Improving a minibinder against a DUF1572 domain-containing protein

Target, a DUF1572 domain-containing protein: MVSERSNSDLFLSRTSEYLGHTYPERLTTALAVLPEGELWWQPHPGALSVGTILLHLEGNVRQWILSGVGGEPDARERAREFANKHRGEESGERAELLERLRTTIRAATELLASLREDSLQADLGIQGFEVTGLEAIYHVVEHFSWHVGQAVWIAKARAGIDHGIAFYDEDRVNRDRNG

Starting binder, 94 residues: NEYLKLLLDIHNKMSDHLYEAEEYVEASGGDDDDDEEFLEEAQELLDDFDINLLKWVEKYQAGDDEAAAKLFAKAIGDYLQFMEAYEKFEAKQR

The predicted pose of the binder on its target:
């Protein structure tokens, strides 16, 4: 029997899996590998640190999903997300930022679970843009994926060649017919 | 660091199992309350494991061996509870 799921249901389900599972998993790995003390490390003043990326991701999800789609008041102070320049890391700080981000993500995925097609088609005003609910959610997924890539890249660069990061089994994904 | 590699391998295994379970529940219609309870429990245990992993890295690198050992044990405890729940979930499918 073929299950008939709408494109809206598939989109929302996959979005929830990325935000609720894939992205936090990869950020946790990056944070575990990033050398201690380097949460706020920047290669130069114009680049992002992993700590800044975490704050920025939290703010983006809160503004676009919880506020834009969900209707919470928009209290984002985006500039503050970038206020932490290259500085020393405090004890427990990376765990605290990860937990903050997860709390925001959990609220977002709970909201996404309540949405239907008409929510995705709704017209919204977010950050000065006129977008549909679908476009807002898609933006969050694209934005999150891009910054996860940056965080992982920074962690690998700082940890060096023996960083230990592996998100899939190379033998499995490279398997050919000859085995 | 062999300890970090082990904890990351466990993290990846827990993540893979949870993803596979989520795919199975979605394909099965998603209406079984026991399956949804498992998914919620498994996610909480993975989240707890990851927090303990990050705290462990901090204490281990600081040379606080007593705190590091305690956090390592907590992370392993989360993993064992996860696997117990996962094995019950998997056995239900057979």
């Amino acid at each position: 029997m073929v299950s008939e799921r709408s494109n809206s249901d598939l989109f929302l389900s996959r979005t929830s899996e990325y935000l609720g599972h894939t992205y936090p998993e990869r950020l946790t790995t990056a944070l575990a590998v990033l050398p201690e003390g380097e949460l706020w490390w920047q290669p130069h003043p114009g680049a992002l640190s992993v700590g800044t990326i975490l704050l920025h991701l939290e703010g983006n999800v809160r503004q676009w999903i919880l506020s834009g789609v969900g209707g919470e008041p928009d209290a984002r102070e985006r500039a503050r997300e970038f206020a932490n320049k290259h500085r020393g890391e405090e004890s427990g700080e990376r765990a605290e930022l990860l937990e903050r981000l997860r709390t925001t993500i959990r609220a977002a995925t709970e909201l996404l679970a309540s949405l239907r097609e008409d929510s995705l088609q709704a017209d919204l005003g977010i950050q000065g843009f006129e977008v549909t609910g679908l476009e807002a959610i898609y933006h969050v997924v694209e934005h999150f994926s891009w910054h996860v890539g940056q965080a992982v890249w920074i962690a690998k660069a700082r940890a060096g060649i023996d960083h230990g990061i592996a998100f899939y089994d190379e033998d499995r994904v490279n398997r050919d017919r000859n085995g | 660091n062999e300890y970090l590699k082990l904890l990351l391998d466990i993290h990846n295994k827990m993540s893979d199992h949870l993803y596979e379970a989520e795919e199975y529940v979605e394909a099965s219609g998603g209406d079984d309350d026991d399956d949804e309870e498992f998914l919620e429990e498994a996610q909480e245990l993975l989240d707890d494991f990851d927090i303990n992993l990050l705290k462990w890295v901090e204490k281990y690198q600081a040379g606080d061996d007593e705190a590091a050992a305690k956090l390592f044990a907590k992370a392993i405890g989360d993993y064992l509870q996860f696997m117990e729940a996962y094995e019950k979930f998997e056995a239900k499918q057979r």

The site lay mostly on the target's helices. It included a polar stretch at E17, H21 and E25, a largely nonpolar patch around T28, T29, L31, A32 and L98, the arginines R94, R102 and R106, and loop residues such as E36 and S91. The binder's first helix lay against the target from H21 to T29, while its second ran from R106 across the nonpolar patch to the loops.

All structures here were computed, and every verdict on binding is a model's prediction rather than a measurement. Each round tested substitutions on the baseline, the best design up to that point.

Round 1. The binder was changed from Y to S at position 19 and from K to I at position 59. Y19 had rested against the target's H21, and K59 had only grazed its S91. Predicted affinity stayed about the same, and the starting design remained the baseline. S19 still touched H21 and added a hydrogen bond to the target's E17, while I59 made no lasting contact. A large aromatic ring seemed dispensable at position 19.

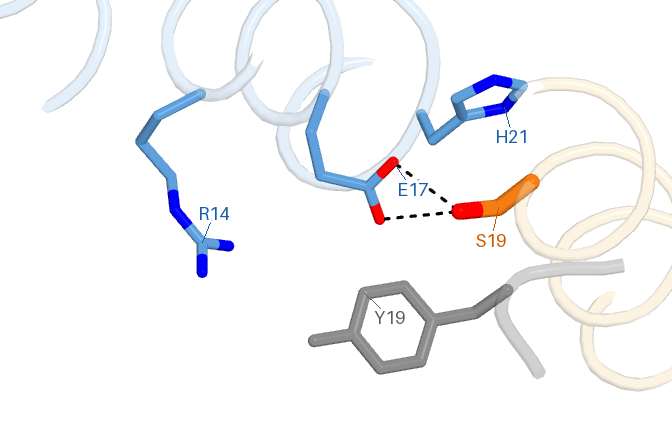
Y to S at position 19 near target R14, E17 and H21, with the old side chain in gray, the new one in orange and target residues in blue. Each close-up shows one of several predicted models, with close polar atoms joined by dashes; some don't hold up in repeat predictions, and the text doesn't count them.

Round 2. The substitutions were L to H at position 46 and D to I at position 50. L46 had no steady partner, whereas D50 lay against the target's T28 and R102 and formed a salt bridge with the arginine. This variant was predicted to bind far better and became the baseline. H46 hydrogen-bonded to R102, and I50 kept contact with both T28 and R102. On the binder's first helix, N12 reached the target's E25, and S15 and D16 hydrogen-bonded to its H21, although the binder's L54 lost touch with the target's L98. Burying a carboxylate is costly, so isoleucine may have fitted better between the threonine and the arginine's hydrocarbon stem, with histidine supplying a polar partner. Neither substitution was tested alone.

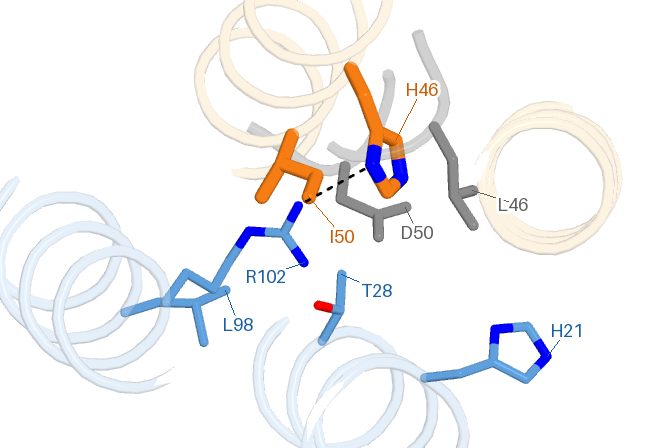
D to I at position 50 and L to H at position 46, with target H21, T28, L98 and R102.

Round 3. Next came Y to K at position 19 and E to N at position 58. Y19 now touched the target's E17 and H21. E58, despite lying against the like-charged target E36, touched S91 and hydrogen-bonded to both that serine and the G92 backbone. Predicted affinity decreased sharply, and the pair was dropped. K19 gained a salt bridge to E17 and N58 a hydrogen bond to E36, but the links to S91 and G92 vanished, as did the bond from the binder's D16 to H21. Since position 19 had tolerated serine, the likelier cause was that asparagine was too short to reach the target's loop.

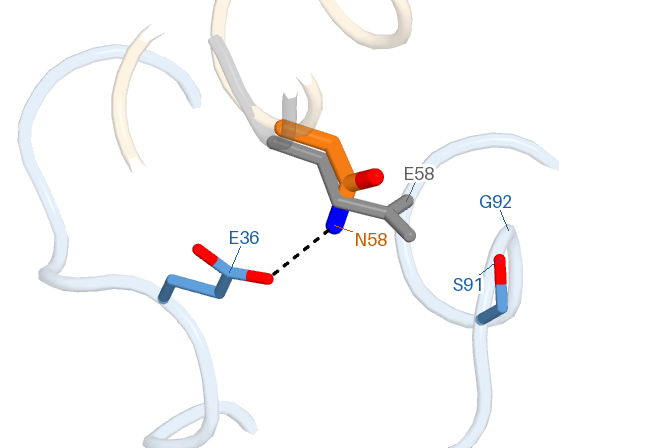
E to N at position 58, with target E36, S91 and G92.

Round 4. This round combined N to H at position 12 with Q to V at position 61. N12 had leaned on the target's E25, and Q61 had touched its E36 and hydrogen-bonded to that residue's backbone. By the model, the variant was less likely to bind, so the baseline stood. H12 added a hydrogen bond to E25. V61 still touched E36, but its side chain could not hydrogen-bond, and the binder's L54 lost contact with the target's R94. Those losses may have outweighed the new bond.

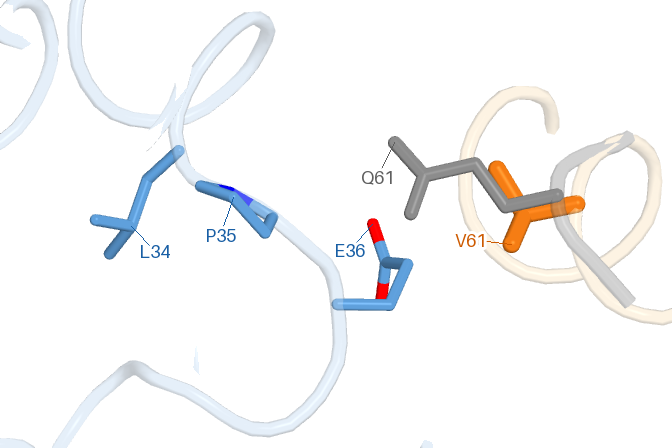
Q to V at position 61, with target L34, P35 and E36.

Round 5. The changes were Y to R at position 19, which faced the target's E17 and H21, and D to N at position 47, where the aspartate formed salt bridges with the target's R102 and R106. Predicted affinity hardly moved, and neither was kept. R19 retained the tyrosine's partners, while N47 only brushed the target's E99 and R102. The binder's E22 gained a hydrogen bond to H21 as D16 lost one, and its I51 reached E99. Either the two salt bridges contributed little or the new contacts made up for them.

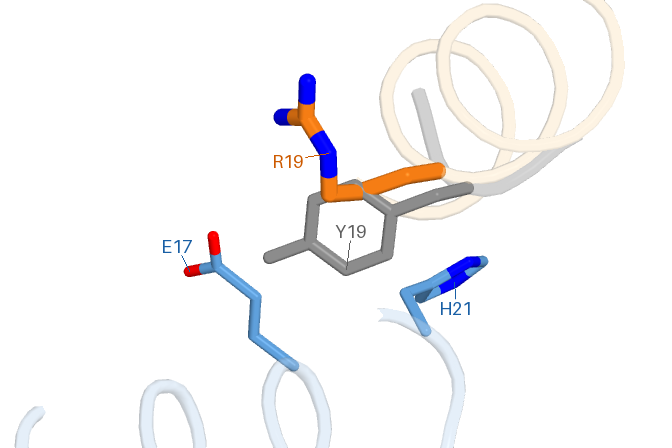
Y to R at position 19, with target E17 and H21.

Round 6. Two neighbors were replaced, L to F at position 53 and L to K at position 54. L53 had only skimmed the target's T28, but L54 nestled among its L31, A32, R94 and A95. The variant was far less likely to bind, by the model, and was discarded. It could not be placed on the target with confidence, so its contacts were unknown. Lysine plausibly brought a positive charge into a mostly nonpolar patch beside R94, though the bulkier phenylalanine could also have interfered.

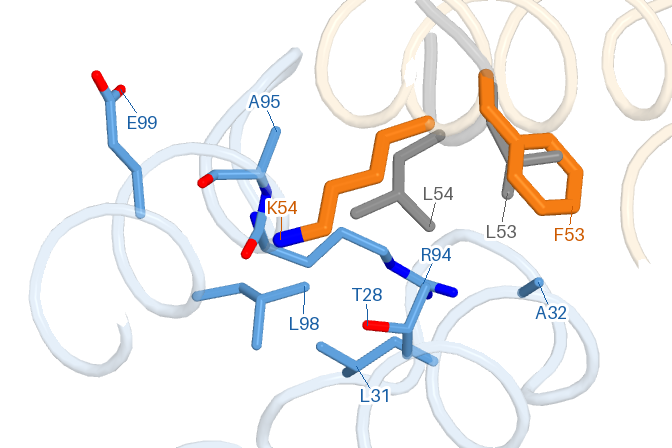
L to K at position 54 and L to F at position 53, laid onto the earlier design's pose, with target T28, L31, A32, R94, A95, L98 and E99.

Round 7. Three substitutions came together: D to H at position 16, H to W at position 46 and E to Y at position 58. On the target, D16 had hydrogen-bonded to H21 while sitting near the like-charged E25, H46 had bonded to R102, and E58 had touched E36 and bonded to S91 and G92. The result was predicted to bind worse and was set aside. H16 scarcely reached E25, W46 lay against H21 and R102, and Y58 touched only E36. The binder's S15 gained contacts, but its L54 again parted from the target's R94. All three replaced residues had made hydrogen bonds that were now gone, and the added aromatic surface apparently did not compensate.

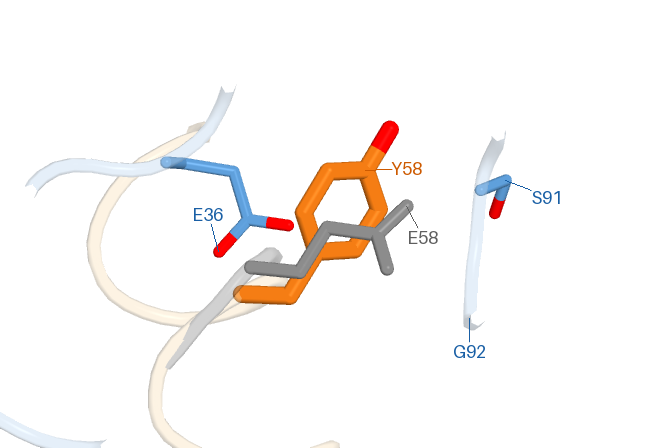
E to Y at position 58, with target E36, S91 and G92.

Round 8. The substitutions were A to K at position 62, on the second helix, and Q to N at position 93, on the third. Neither old residue had steady contact with the target. Predicted affinity increased, and both were carried forward. K62 reached the target's E36 and formed a salt bridge, while N93 stayed out of contact. The lysine was the more plausible contributor, since it placed a positive charge by a glutamate that otherwise faced the binder's acidic E58.

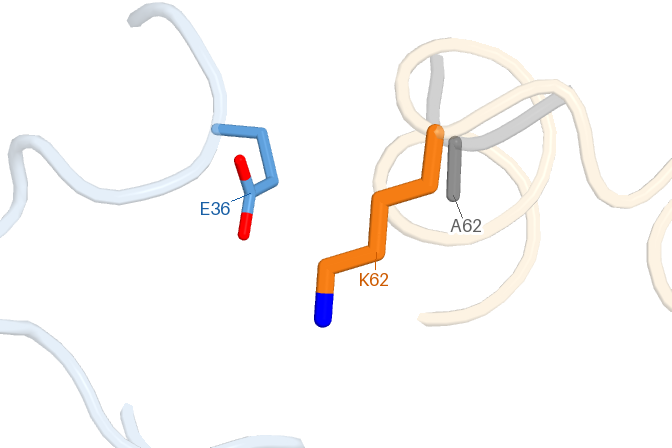
A to K at position 62, with target E36.

Round 9. This variant carried N to K at position 12, Q to E at position 43 and E to K at position 44. N12 had touched the target's E25 and Q43 its R106, while E44 had no regular partner. It was predicted to bind about as well as the baseline, which was retained. K12 formed a salt bridge with E25 and E43 formed one with R106; K44 made no steady contact. Exposed charge pairs compete with water, which may explain why two new ones brought no net gain.

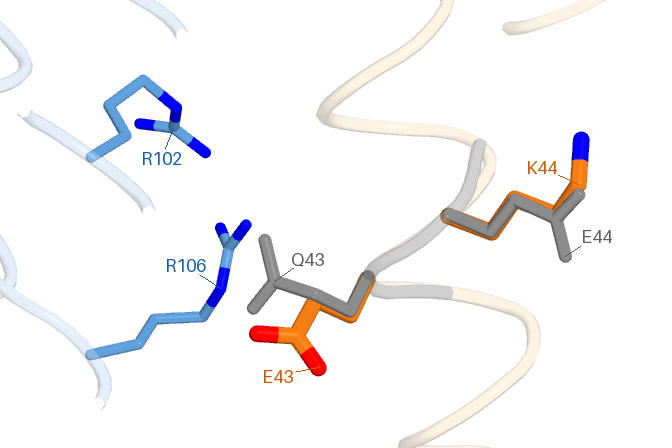
Q to E at position 43 and E to K at position 44, with target R102 and R106.

Round 10. The binder received H to L at position 11 and Q to K at position 61. H11 had lain against the target's E25 and T28, and Q61 had touched its P35 and E36 and bonded to the E36 backbone. Predicted affinity decreased, so neither was adopted. L11 kept only T28, and K61 touched E36 without a hydrogen bond or salt bridge. The binder's L54 also slipped away from the target's R94. The echo of round 4 suggested that glutamine's backbone bond mattered, though losing H11 could have contributed.

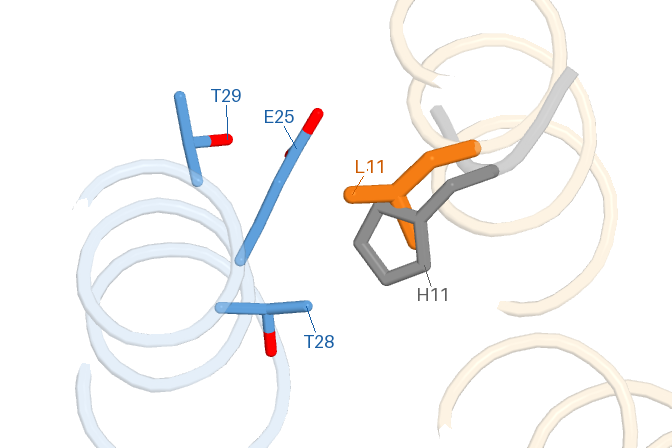
H to L at position 11, with target E25, T28 and T29.

Round 11. The pair tested was L to F at position 8 and K to R at position 62. L8 had rested on the target's T29, and K62 had formed the salt bridge to its E36. The model rated this design far less likely to bind, leaving the baseline in place. F8 spread across the target's T29, A32 and V33, and R62 preserved the salt bridge, so the contacts did not explain the drop.

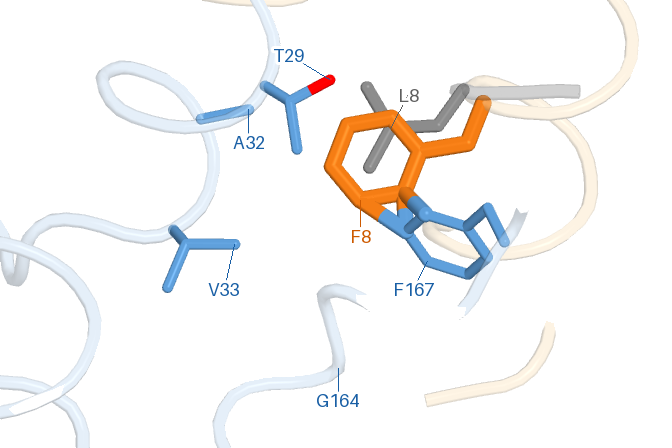
L to F at position 8, with target T29, A32, V33, G164 and F167.

Round 12. The substitutions were I to F at position 50, which sat against the target's T28 and R102, and Q to L at position 61, which touched P35 and bonded to the E36 backbone. Predicted affinity decreased steeply, and the variant was rejected. The binder took a different pose, with F50 on the target's A95 and L98 and L61 on its G164 and I165. A ring too large for the isoleucine's space, the loss of glutamine's hydrogen bond, or both may have unseated it.

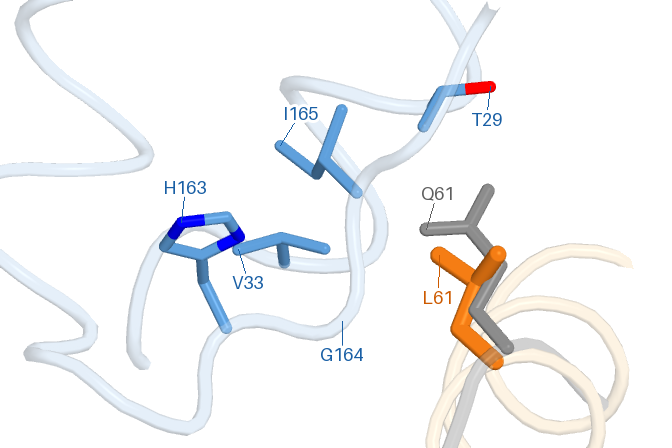
Q to L at position 61, with the old binder laid onto the new pose, near target T29, V33, H163, G164 and I165.

Round 13. This round made three changes: N to M at position 12, L to Q at position 54 and K to T at position 62. The old residues had contacted, respectively, the target's E25, its patch of L31, A32, R94 and A95, and its E36. The design was predicted to bind far worse and went no further. As in round 6, the model found no reliable placement. Both variants had made position 54 polar, which pointed to a need for its hydrophobic side chain, although this one also removed the lysine that paired with E36.

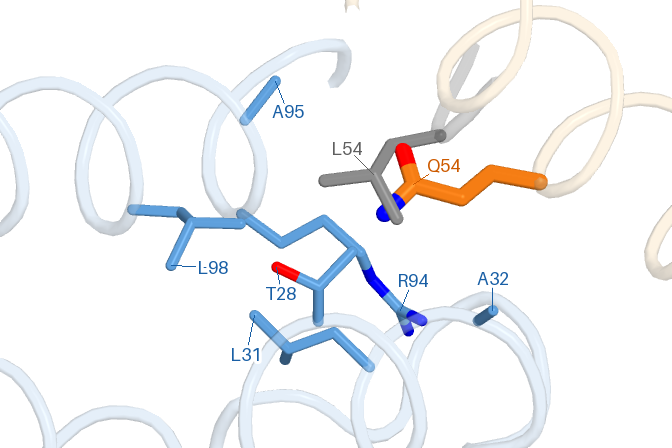
L to Q at position 54, with target T28, L31, A32, R94, A95 and L98.

Round 14. The substitutions were E to L at position 41 and K to L at position 55, both on the second helix, and D to Y at position 65, on the third. None of the old residues had touched the target consistently. By the model, this variant was more likely to bind, and it became the baseline. L55 just grazed the target's G92, L41 and Y65 made no steady contact, and the binder's E58 no longer had its close like-charge approach to the target's E36. That relief may have helped, but these small contact changes did not clearly account for the gain.

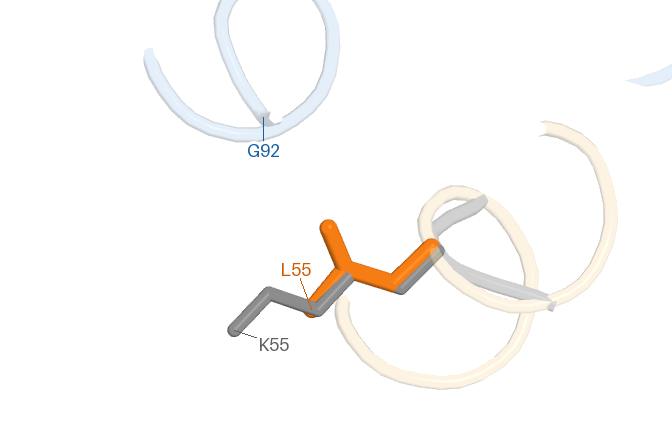
K to L at position 55, with target G92.

Round 15. Here N to K at position 12 was paired with Y to D at position 60. N12 had lain against the target's E25, and Y60 had no steady target contact. Predicted affinity decreased greatly, and the baseline was kept. K12 again formed a salt bridge with E25, D60 stayed off the target, and the binder's L54 lost the target's R94. Because K12 had been tolerated in round 9, suspicion fell on position 60, where aspartate may have disturbed the binder's own helix or packing.

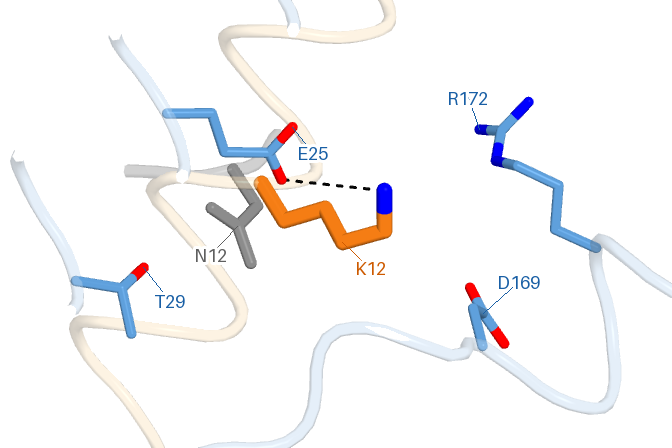
N to K at position 12, with target E25, T29, D169 and R172.

The best design overall came from round 14 and carried the substitutions of rounds 2, 8 and 14. It was predicted to bind far better than the start, with a confidently modeled interface.

Final binder: NEYLKLLLDIHNKMSDHLYEAEEYVEASGGDDDDDEEFLELAQELHDDFIINLLLWVEKYQKGDYEAAAKLFAKAIGDYLQFMEAYEKFEAKNR

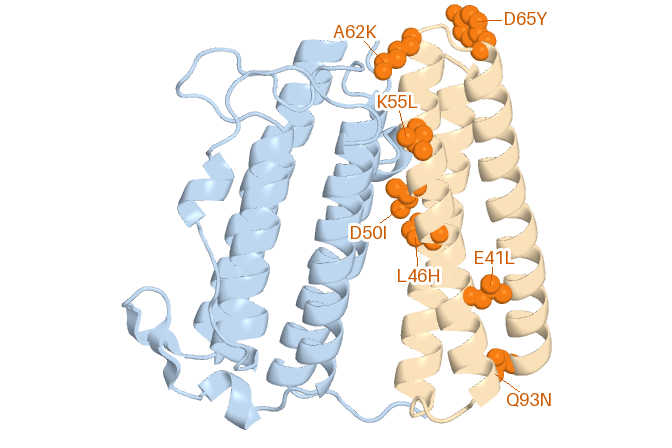
The final complex, with the target in pale blue, the binder in pale orange and side chains that differ from the start as orange spheres.

For this target, the predictions favored an interface carried by the binder's second helix, with moderately sized aliphatic residues at its center: I50 against the target's T28 and R102, and L54 against its L31, A32, R94 and A95. Polar side chains of suitable reach flanked them, with the binder's H46 bonding to R102, E58 to S91 and G92, Q61 to the E36 backbone, and K62 pairing with the E36 side chain. On the first helix, the favored design kept L8 and H11 against the target's E25 to T29 stretch and hydrogen-bonded to H21 through S15 and D16, while position 19 appeared tolerant.

The predictions disfavored variants with a polar residue at position 54, phenylalanine at 8, 50 or 53, aspartate at 60, or replacements that broke the hydrogen bonds of E58 and Q61, though each came with other substitutions. Extra salt bridges to the target's E17, E25 or R106 brought no evident predicted benefit.